# Reshaping a nanobody against macrophage stimulating factor

The target, macrophage stimulating factor from Enterobacterales: MKDMKAVVVFTGKDLNIMRTEGGSGYWHARTDRLNDAEYLIAVRNRRETWAVKDLEHGTAFLIAKITGCFKNPDYDDRNVITFDEYAEIHSPDAWKMLTGGQRYPVAYLNAQEAFLRIGVTPEQLEWKKFHPSSPSLPNAVVPSLAEEKTEKLSLNEAIERAKKDISNATGIDSSAITISIKI

The starting nanobody: DVQLVESGGGLVQPGGSLRLSCAASGRTSSIKSTGWFRQAPGKEREFVVAIHGSRIINDAVSLEGRFTISRDNAKNTVYLQINSLRPEDTAVYYCASKESKYIDRARIIELMDYWGQGTLVTVSS

In silico complex, binder last:
Amino acid sequence: MKDMKAVVVFTGKDLNIMRTEGGSGYWHARTDRLNDAEYLIAVRNRRETWAVKDLEHGTAFLIAKITGCFKNPDYDDRNVITFDEYAEIHSPDAWKMLTGGQRYPVAYLNAQEAFLRIGVTPEQLEWKKFHPSSPSLPNAVVPSLAEEKTEKLSLNEAIERAKKDISNATGIDSSAITISIKI
Amino acid sequence: DVQLVESGGGLVQPGGSLRLSCAASGRTSSIKSTGWFRQAPGKEREFVVAIHGSRIINDAVSLEGRFTISRDNAKNTVYLQINSLRPEDTAVYYCASKESKYIDRARIIELMDYWGQGTLVTVSS
Repeated sequence: MKDMKAVVVFTGKDLNIMRTEGGSGYWHARTDRLNDAEYLIAVRNRRETWAVKDLEHGTAFLIAKITGCFKNPDYDDRNVITFDEYAEIHSPDAWKMLTGGQRYPVAYLNAQEAFLRIGVTPEQLEWKKFHPSSPSLPNAVVPSLAEEKTEKLSLNEAIERAKKDISNATGIDSSAITISIKI
Repeated sequence: DVQLVESGGGLVQPGGSLRLSCAASGRTSSIKSTGWFRQAPGKEREFVVAIHGSRIINDAVSLEGRFTISRDNAKNTVYLQINSLRPEDTAVYYCASKESKYIDRARIIELMDYWGQGTLVTVSS
């Protein structure tokens, strides 16, 4: 335990999505750090509109024993972190406690220190078996469920994307949509 | 160190079946992946299928579901079941294992740490 490493991920995906994808993905994670990591800590990120809204933003909800890190060439060589065992937890404000609110959605920590910060004793957890939808790892990425690293859009790009989203949801032509920003 | 020994190769008729075994000894607790590879005459060694933890790693091009990997942890042995054998399956079959958790299908041969000596499968034409 004392030299064990943890990977902390900031994800909008729940356990059902992880079963479909074969683990926690898709991350631009450092493979050397992932190979040394024994534990995954998943924290709810509600930033994306598609994110599961089951928990408050920043709540740690899952600890898992990492078995592998699979490079997916079909999704920009991002990795899926795999596990065969997990425990469900509930630790509010964990992203801030673990990372100080870091912008990048993957962090690498000492596992014992991370567990102390979020109030977890791994020996006392109820470990469950993880049953993915298929024993084979997915060969293809489901684009609408992909975890994206945070990239800042220009104002014009953000406005045009918002107009398109409104148009698709409502049937209103994009040319009829005006977006105003109060400063 | 880890030693791997394949067995179960031989001469079979087309449409037949064969089960290959890969027995591991030594530091077997360090193994994260075990896979099967084959090398037909005049061809380069190619990846067939692997097991990593509870997961099965297949290449992007399926071998039509004719190849099934399984594991017996009590015996430290990994098996390859080959069904509906064809003359094109004639090759030396190798098992290999690695200690790293990292999986990259494009480099899976390069990432293997230990190799067996191989077992010959001949499918009569």

The site centers on a target strand running from Thr67 to Asn72, with a helical patch around Asn35 and a loop around Pro135 nearby. The nanobody reaches it with CDR2 and CDR3. All mutations are in the binder, and numbering is sequential along each chain. Every structure and binding effect here is inferred by computation, not observed in an experiment.

1. Q: What do I56D in CDR2 and S100T in CDR3 do to the starting design? A: They are predicted to diminish binding sharply. Ile56 makes a backbone hydrogen bond with the target's Pro135, and Ser100 bonds to its Asn35, but the variant has no reliable pose. A charge beside proline or an extra methyl near Asn35 could be responsible.

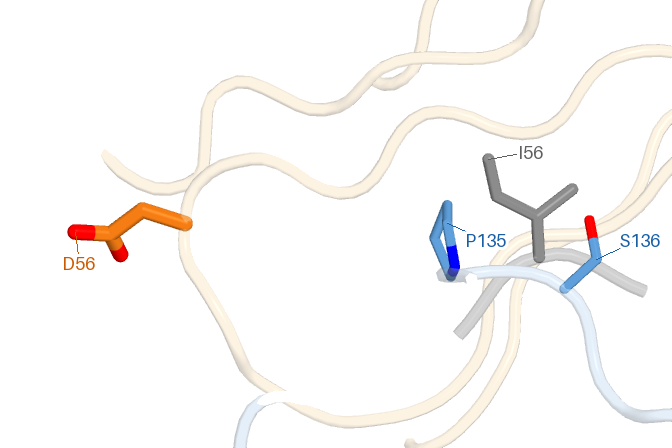
I56D overlaid on the earlier pose near Pro135 and Ser136, with the old side chain gray, the new one orange and target residues blue. Dashes in these pictures mark polar contacts in a single prediction; some don't hold up in repeat predictions, and the text doesn't count them.

2. Q: How do I56L in CDR2 and A106S in CDR3 fare? A: The predicted effect is positive, and this becomes the current lead. Leu56 keeps the backbone bond to the target's Pro135, adds one to Leu137, and rests against Pro135 and Ser136. The binder's Arg105 also gains contact with the target's Phe70. Position 106 makes no lasting contact before or after, so a snugger fit at 56 is a plausible but unproven explanation.

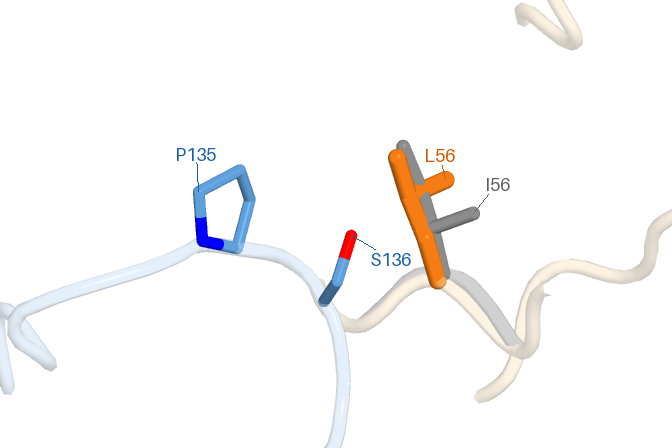
I56L beside the target's Pro135 and Ser136.

3. Q: What about K32Y, S54G and D104E, one in each CDR? A: The trio is predicted to boost binding and is carried forward. Tyr32 grazes the target's Thr67, where lysine had no steady contact. Gly54 gives up serine's hydrogen bonds to the target's Asp84, while Glu104 lies against its Lys71 as aspartate did.

   Nearby, the binder's Gly53 gains backbone bonds to Thr67 and Thr82, and His52 switches its bond from the backbone of Thr67 to that of Cys69. The binder's Ser100 loses its bond to Asn35, and Lys101 its packing on Thr67. Glycine's flexibility may let CDR2 settle differently, though no single mutation can take the credit.

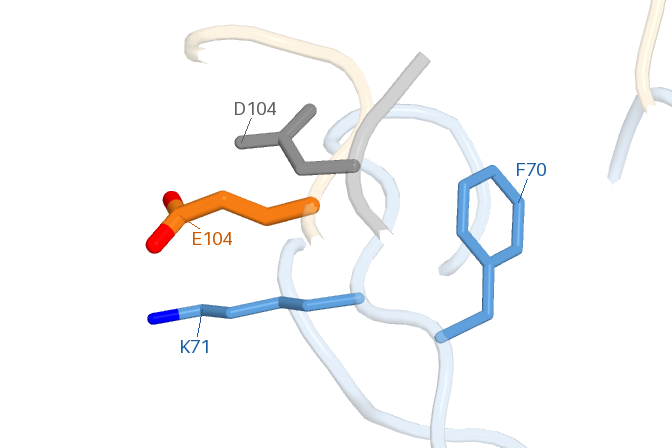
D104E with the target's Phe70 and Lys71.

4. Q: Does combining H52N, L56N and S100T help? A: The variant scores far below the current lead, and its placement is uncertain. Asparagine may be too short to reproduce His52's bond to the target's Cys69, and too polar to replace Leu56 against Pro135. Ser100 only brushes Asn35 in the lead.

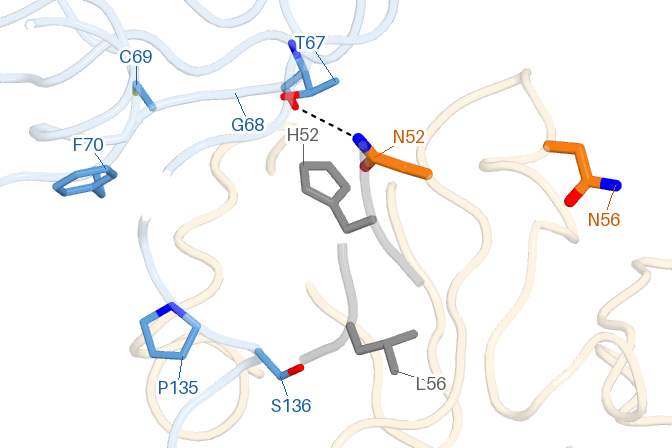
H52N and L56N near the target's Thr67 to Phe70, Pro135 and Ser136.

5. Q: How does the lead respond to L56I, I57Y and E104S? A: The predicted effect is strongly negative, with no dependable pose. In the lead, Leu56 lines the target's Pro135 loop, Ile57 meets Phe70, and Glu104 lies along Lys71. Tyrosine might crowd Phe70, and serine offers Lys71 less surface and no charge.

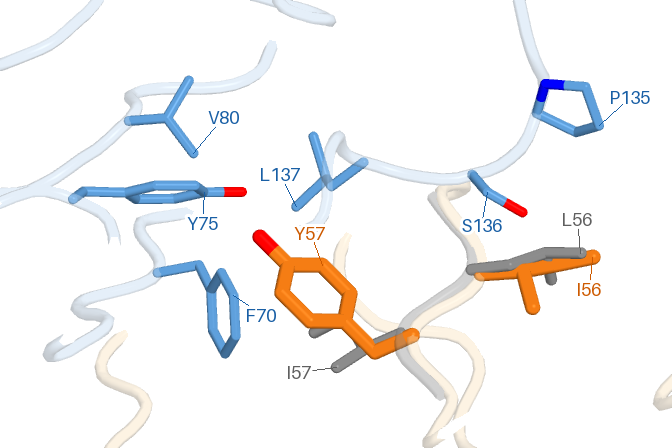
L56I and I57Y superimposed on the earlier pose near the target's Phe70, Tyr75, Val80 and Pro135 to Leu137.

6. Q: What happens with I57V and I103G? A: Together they are predicted to destabilize the complex severely, and no clear binding mode emerges. Both isoleucines touch the target's Phe70, and Ile103 also pairs its backbone with Cys69 and Lys71. Trimming them probably uncovers the aromatic ring, while glycine may loosen the pairing.

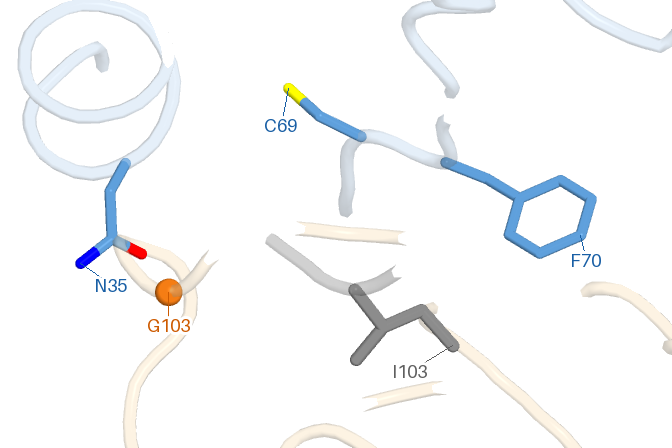
I103G overlaid on the earlier pose by the target's Asn35, Cys69 and Phe70.

7. Q: And I57L on its own? A: It scores far below the current lead and cannot be placed with confidence. Leucine matches isoleucine in size and oiliness but branches farther from the backbone. The fit against the target's Phe70 therefore seems to depend on shape.

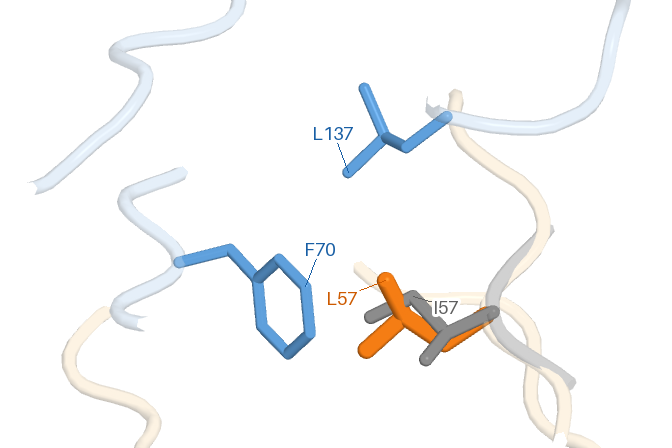
I57L superimposed on the earlier pose near the target's Phe70 and Leu137.

8. Q: What comes of G53D, R55L and K101R? A: The set is predicted to diminish binding greatly, leaving the pose unresolved. Arg55 forms a salt bridge with the target's Asp84 and bonds to the backbones of Gly22 and Phe83, which leucine's side chain cannot do. Aspartate may crowd Gly53's approach to Thr67 and Thr82. Arginine retains Lys101's charge but could disturb its bonds to the target's Asn35, Ala37 and Cys69.

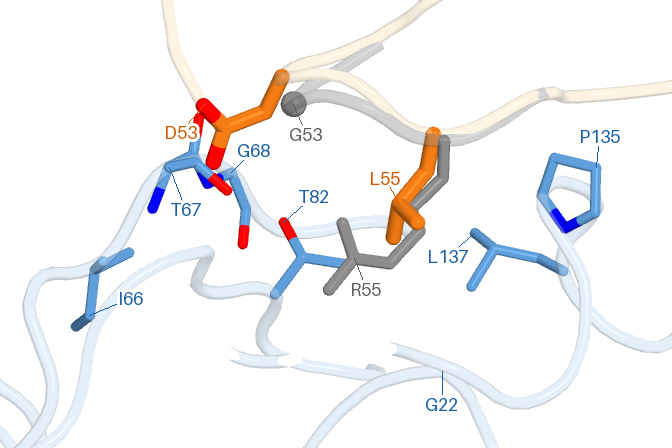
R55L and G53D overlaid on the earlier pose among the target's Gly22, Ile66 to Gly68, Thr82, Pro135 and Leu137.

9. Q: Where do L56I, Y102E and R105S leave the design? A: Far below the current lead, with no trustworthy pose. Besides the swap next to the target's Pro135, two large CDR3 side chains go. Tyr102 covers the target's Thr31, Asn35, Cys69 and Lys71, and Arg105 spans Phe70 and Asn72. Glutamate and serine probably cannot fill those spaces.

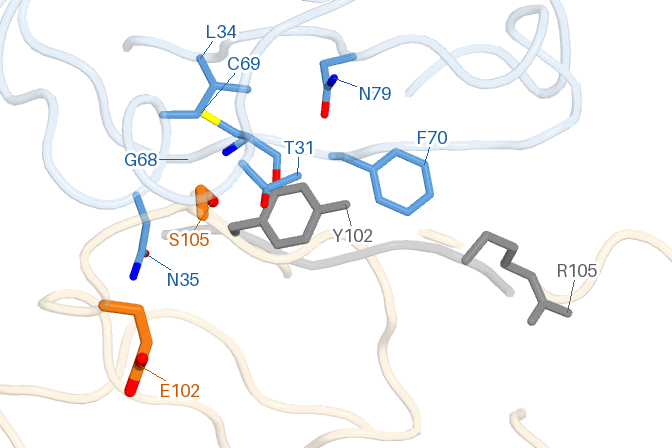
Y102E and R105S laid onto the earlier pose near the target's Thr31, Leu34, Asn35, Gly68 to Phe70 and Asn79.

10. Q: What is the effect of R55M with S100H? A: The pair is predicted to destabilize the complex badly, and no convincing pose appears. Methionine could mimic Arg55's packing against the target's Thr82, Pro132 and Leu137, but not its salt bridge to Asp84. Histidine also adds bulk near the target's Asn35, so the cause remains ambiguous.

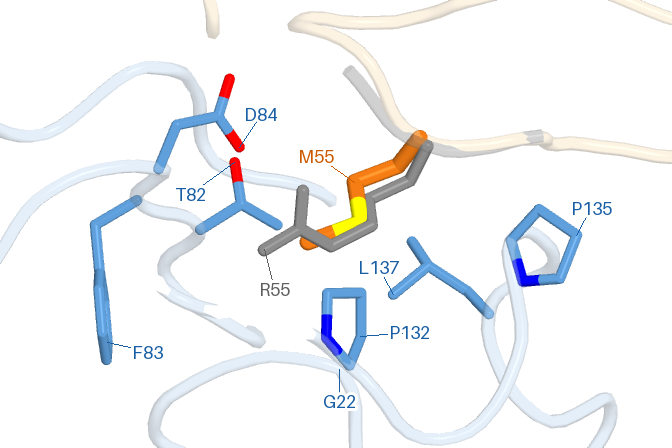
R55M overlaid on the earlier pose among the target's Gly22, Thr82 to Asp84, Pro132, Pro135 and Leu137.

11. Q: What does L56I do alone? A: It is predicted to boost binding and becomes the current lead. Isoleucine keeps leucine's contacts with the target's Pro135, Ser136 and Leu137, so local contacts do not explain the gain. Elsewhere, the binder's framework Leu63 now meets the target's Asn139, and Arg105 reaches Pro73.

    This reverses a mutation from round 2, suggesting that the preference depends on the surrounding residues. It also points to the accompanying mutations as the trouble in rounds 5 and 9.

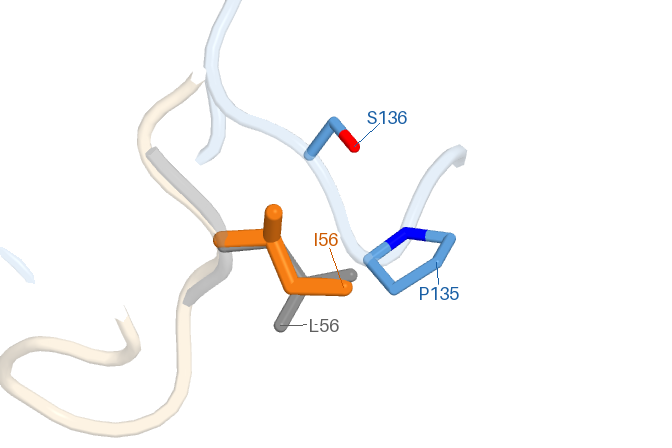
L56I beside the target's Pro135 and Ser136.

12. Q: How does R105L in CDR3 compare? A: The predicted effect is heavily negative, with no secure placement. Arg105 stretches across the target's Phe70, Asn72 and Pro73 and pairs its backbone with Lys71. Leucine's shorter reach and lack of a polar tip may suit that partly polar surface poorly.

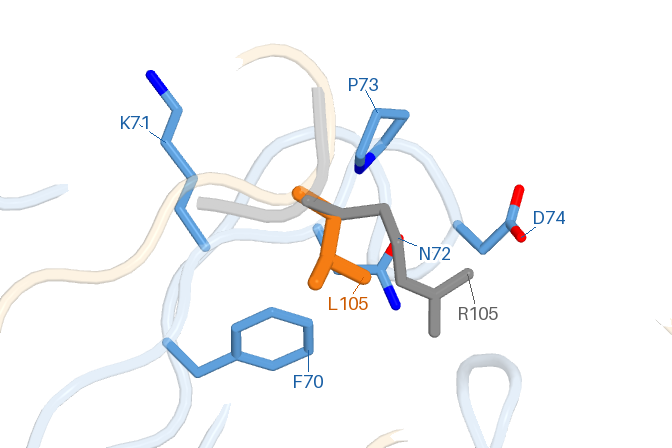
R105L superimposed on the earlier pose along the target's Phe70 to Asp74.

13. Q: What does I103W bring? A: It is predicted to diminish binding steeply, and the pose becomes uncertain. Ile103 sits against the target's Phe70 while bonding to the backbone on either side. Tryptophan is probably too bulky to let the backbones stay that close.

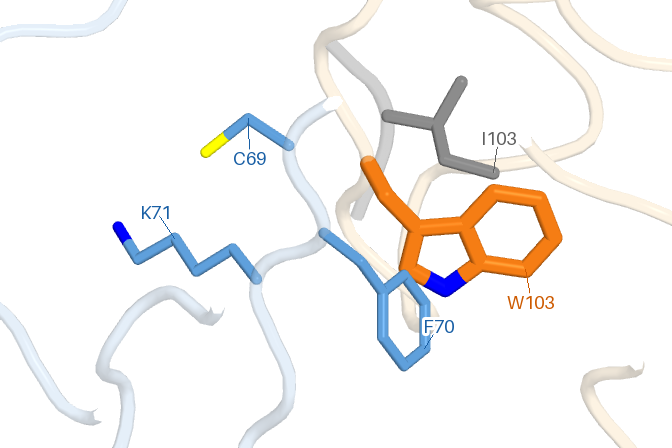
I103W overlaid on the earlier pose by the target's Cys69, Phe70 and Lys71.

14. Q: How do I56M, I57V and Y102H perform together? A: They score far below the current lead, without a credible pose. Methionine is floppier than isoleucine beside the target's Pro135, valine offers Phe70 less surface, and histidine has a smaller ring to set between Thr31 and Lys71. Any of these could matter.

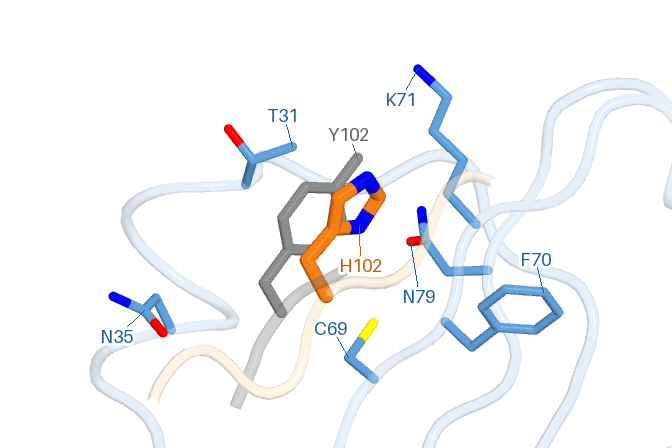
Y102H laid onto the earlier pose near the target's Thr31, Asn35, Cys69 to Lys71 and Asn79.

15. Q: What follows from Y32S in CDR1 and R105P in CDR3? A: They are predicted to destabilize the complex substantially. Ser32 loses tyrosine's faint contact with the target's Thr67. Pro105 only skims Phe70, Lys71 and Val142, and arginine's backbone bond to Lys71 is gone, perhaps because proline has no amide hydrogen.

    The binder's His52 and Arg55 gain contact with Phe70, and Phe47 with Val142. However, His52 loses its bond to Cys69, and Ile56 lets go of Ser136 and Leu137.

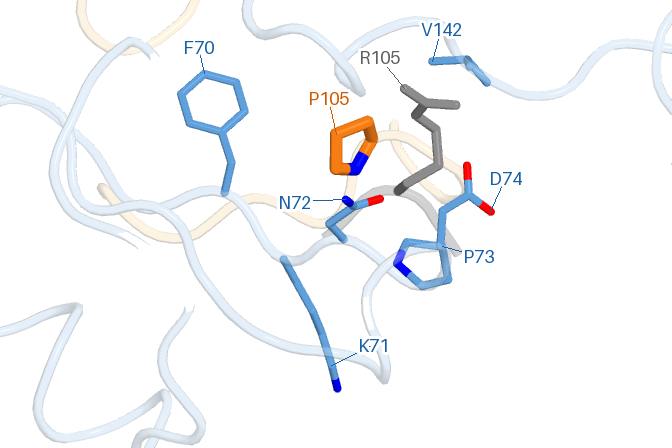
R105P with the target's Phe70 to Asp74 and Val142.

The best design is the lead from round 11, which scores far above the start and has a confidently modelled interface. It carries K32Y, S54G, D104E and A106S, with isoleucine restored at 56.

Its sequence: DVQLVESGGGLVQPGGSLRLSCAASGRTSSIYSTGWFRQAPGKEREFVVAIHGGRIINDAVSLEGRFTISRDNAKNTVYLQINSLRPEDTAVYYCASKESKYIERSRIIELMDYWGQGTLVTVSS

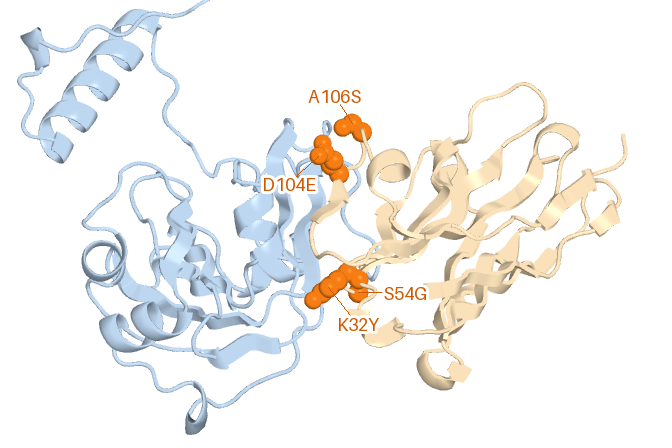
The final complex, with the target pale blue, the binder pale orange and side chains that differ from the start as orange spheres.

So what does this target want? The predictions favor backbone pairing between binder residues 101, 103 and 105 and the target's Cys69 and Lys71, with Phe70 enclosed by Ile57, Ile103 and the long side chain of Arg105. Single mutations support those three side chains most directly, so avoid leucine at 57 or 105 and tryptophan at 103.

The models also favor a branched hydrophobic residue at 56 against the target's Pro135 loop, a positive Arg55 facing its Asp84, and a broad aromatic Tyr102 near its Thr31. His52 and tiny Gly53 hold the target strand through hydrogen bonds. Polar residues at 56, uncharged ones at 55, larger ones at 100 and proline at 105 all appear only in poorly scoring combinations, so they warrant caution even though their individual effects are unknown.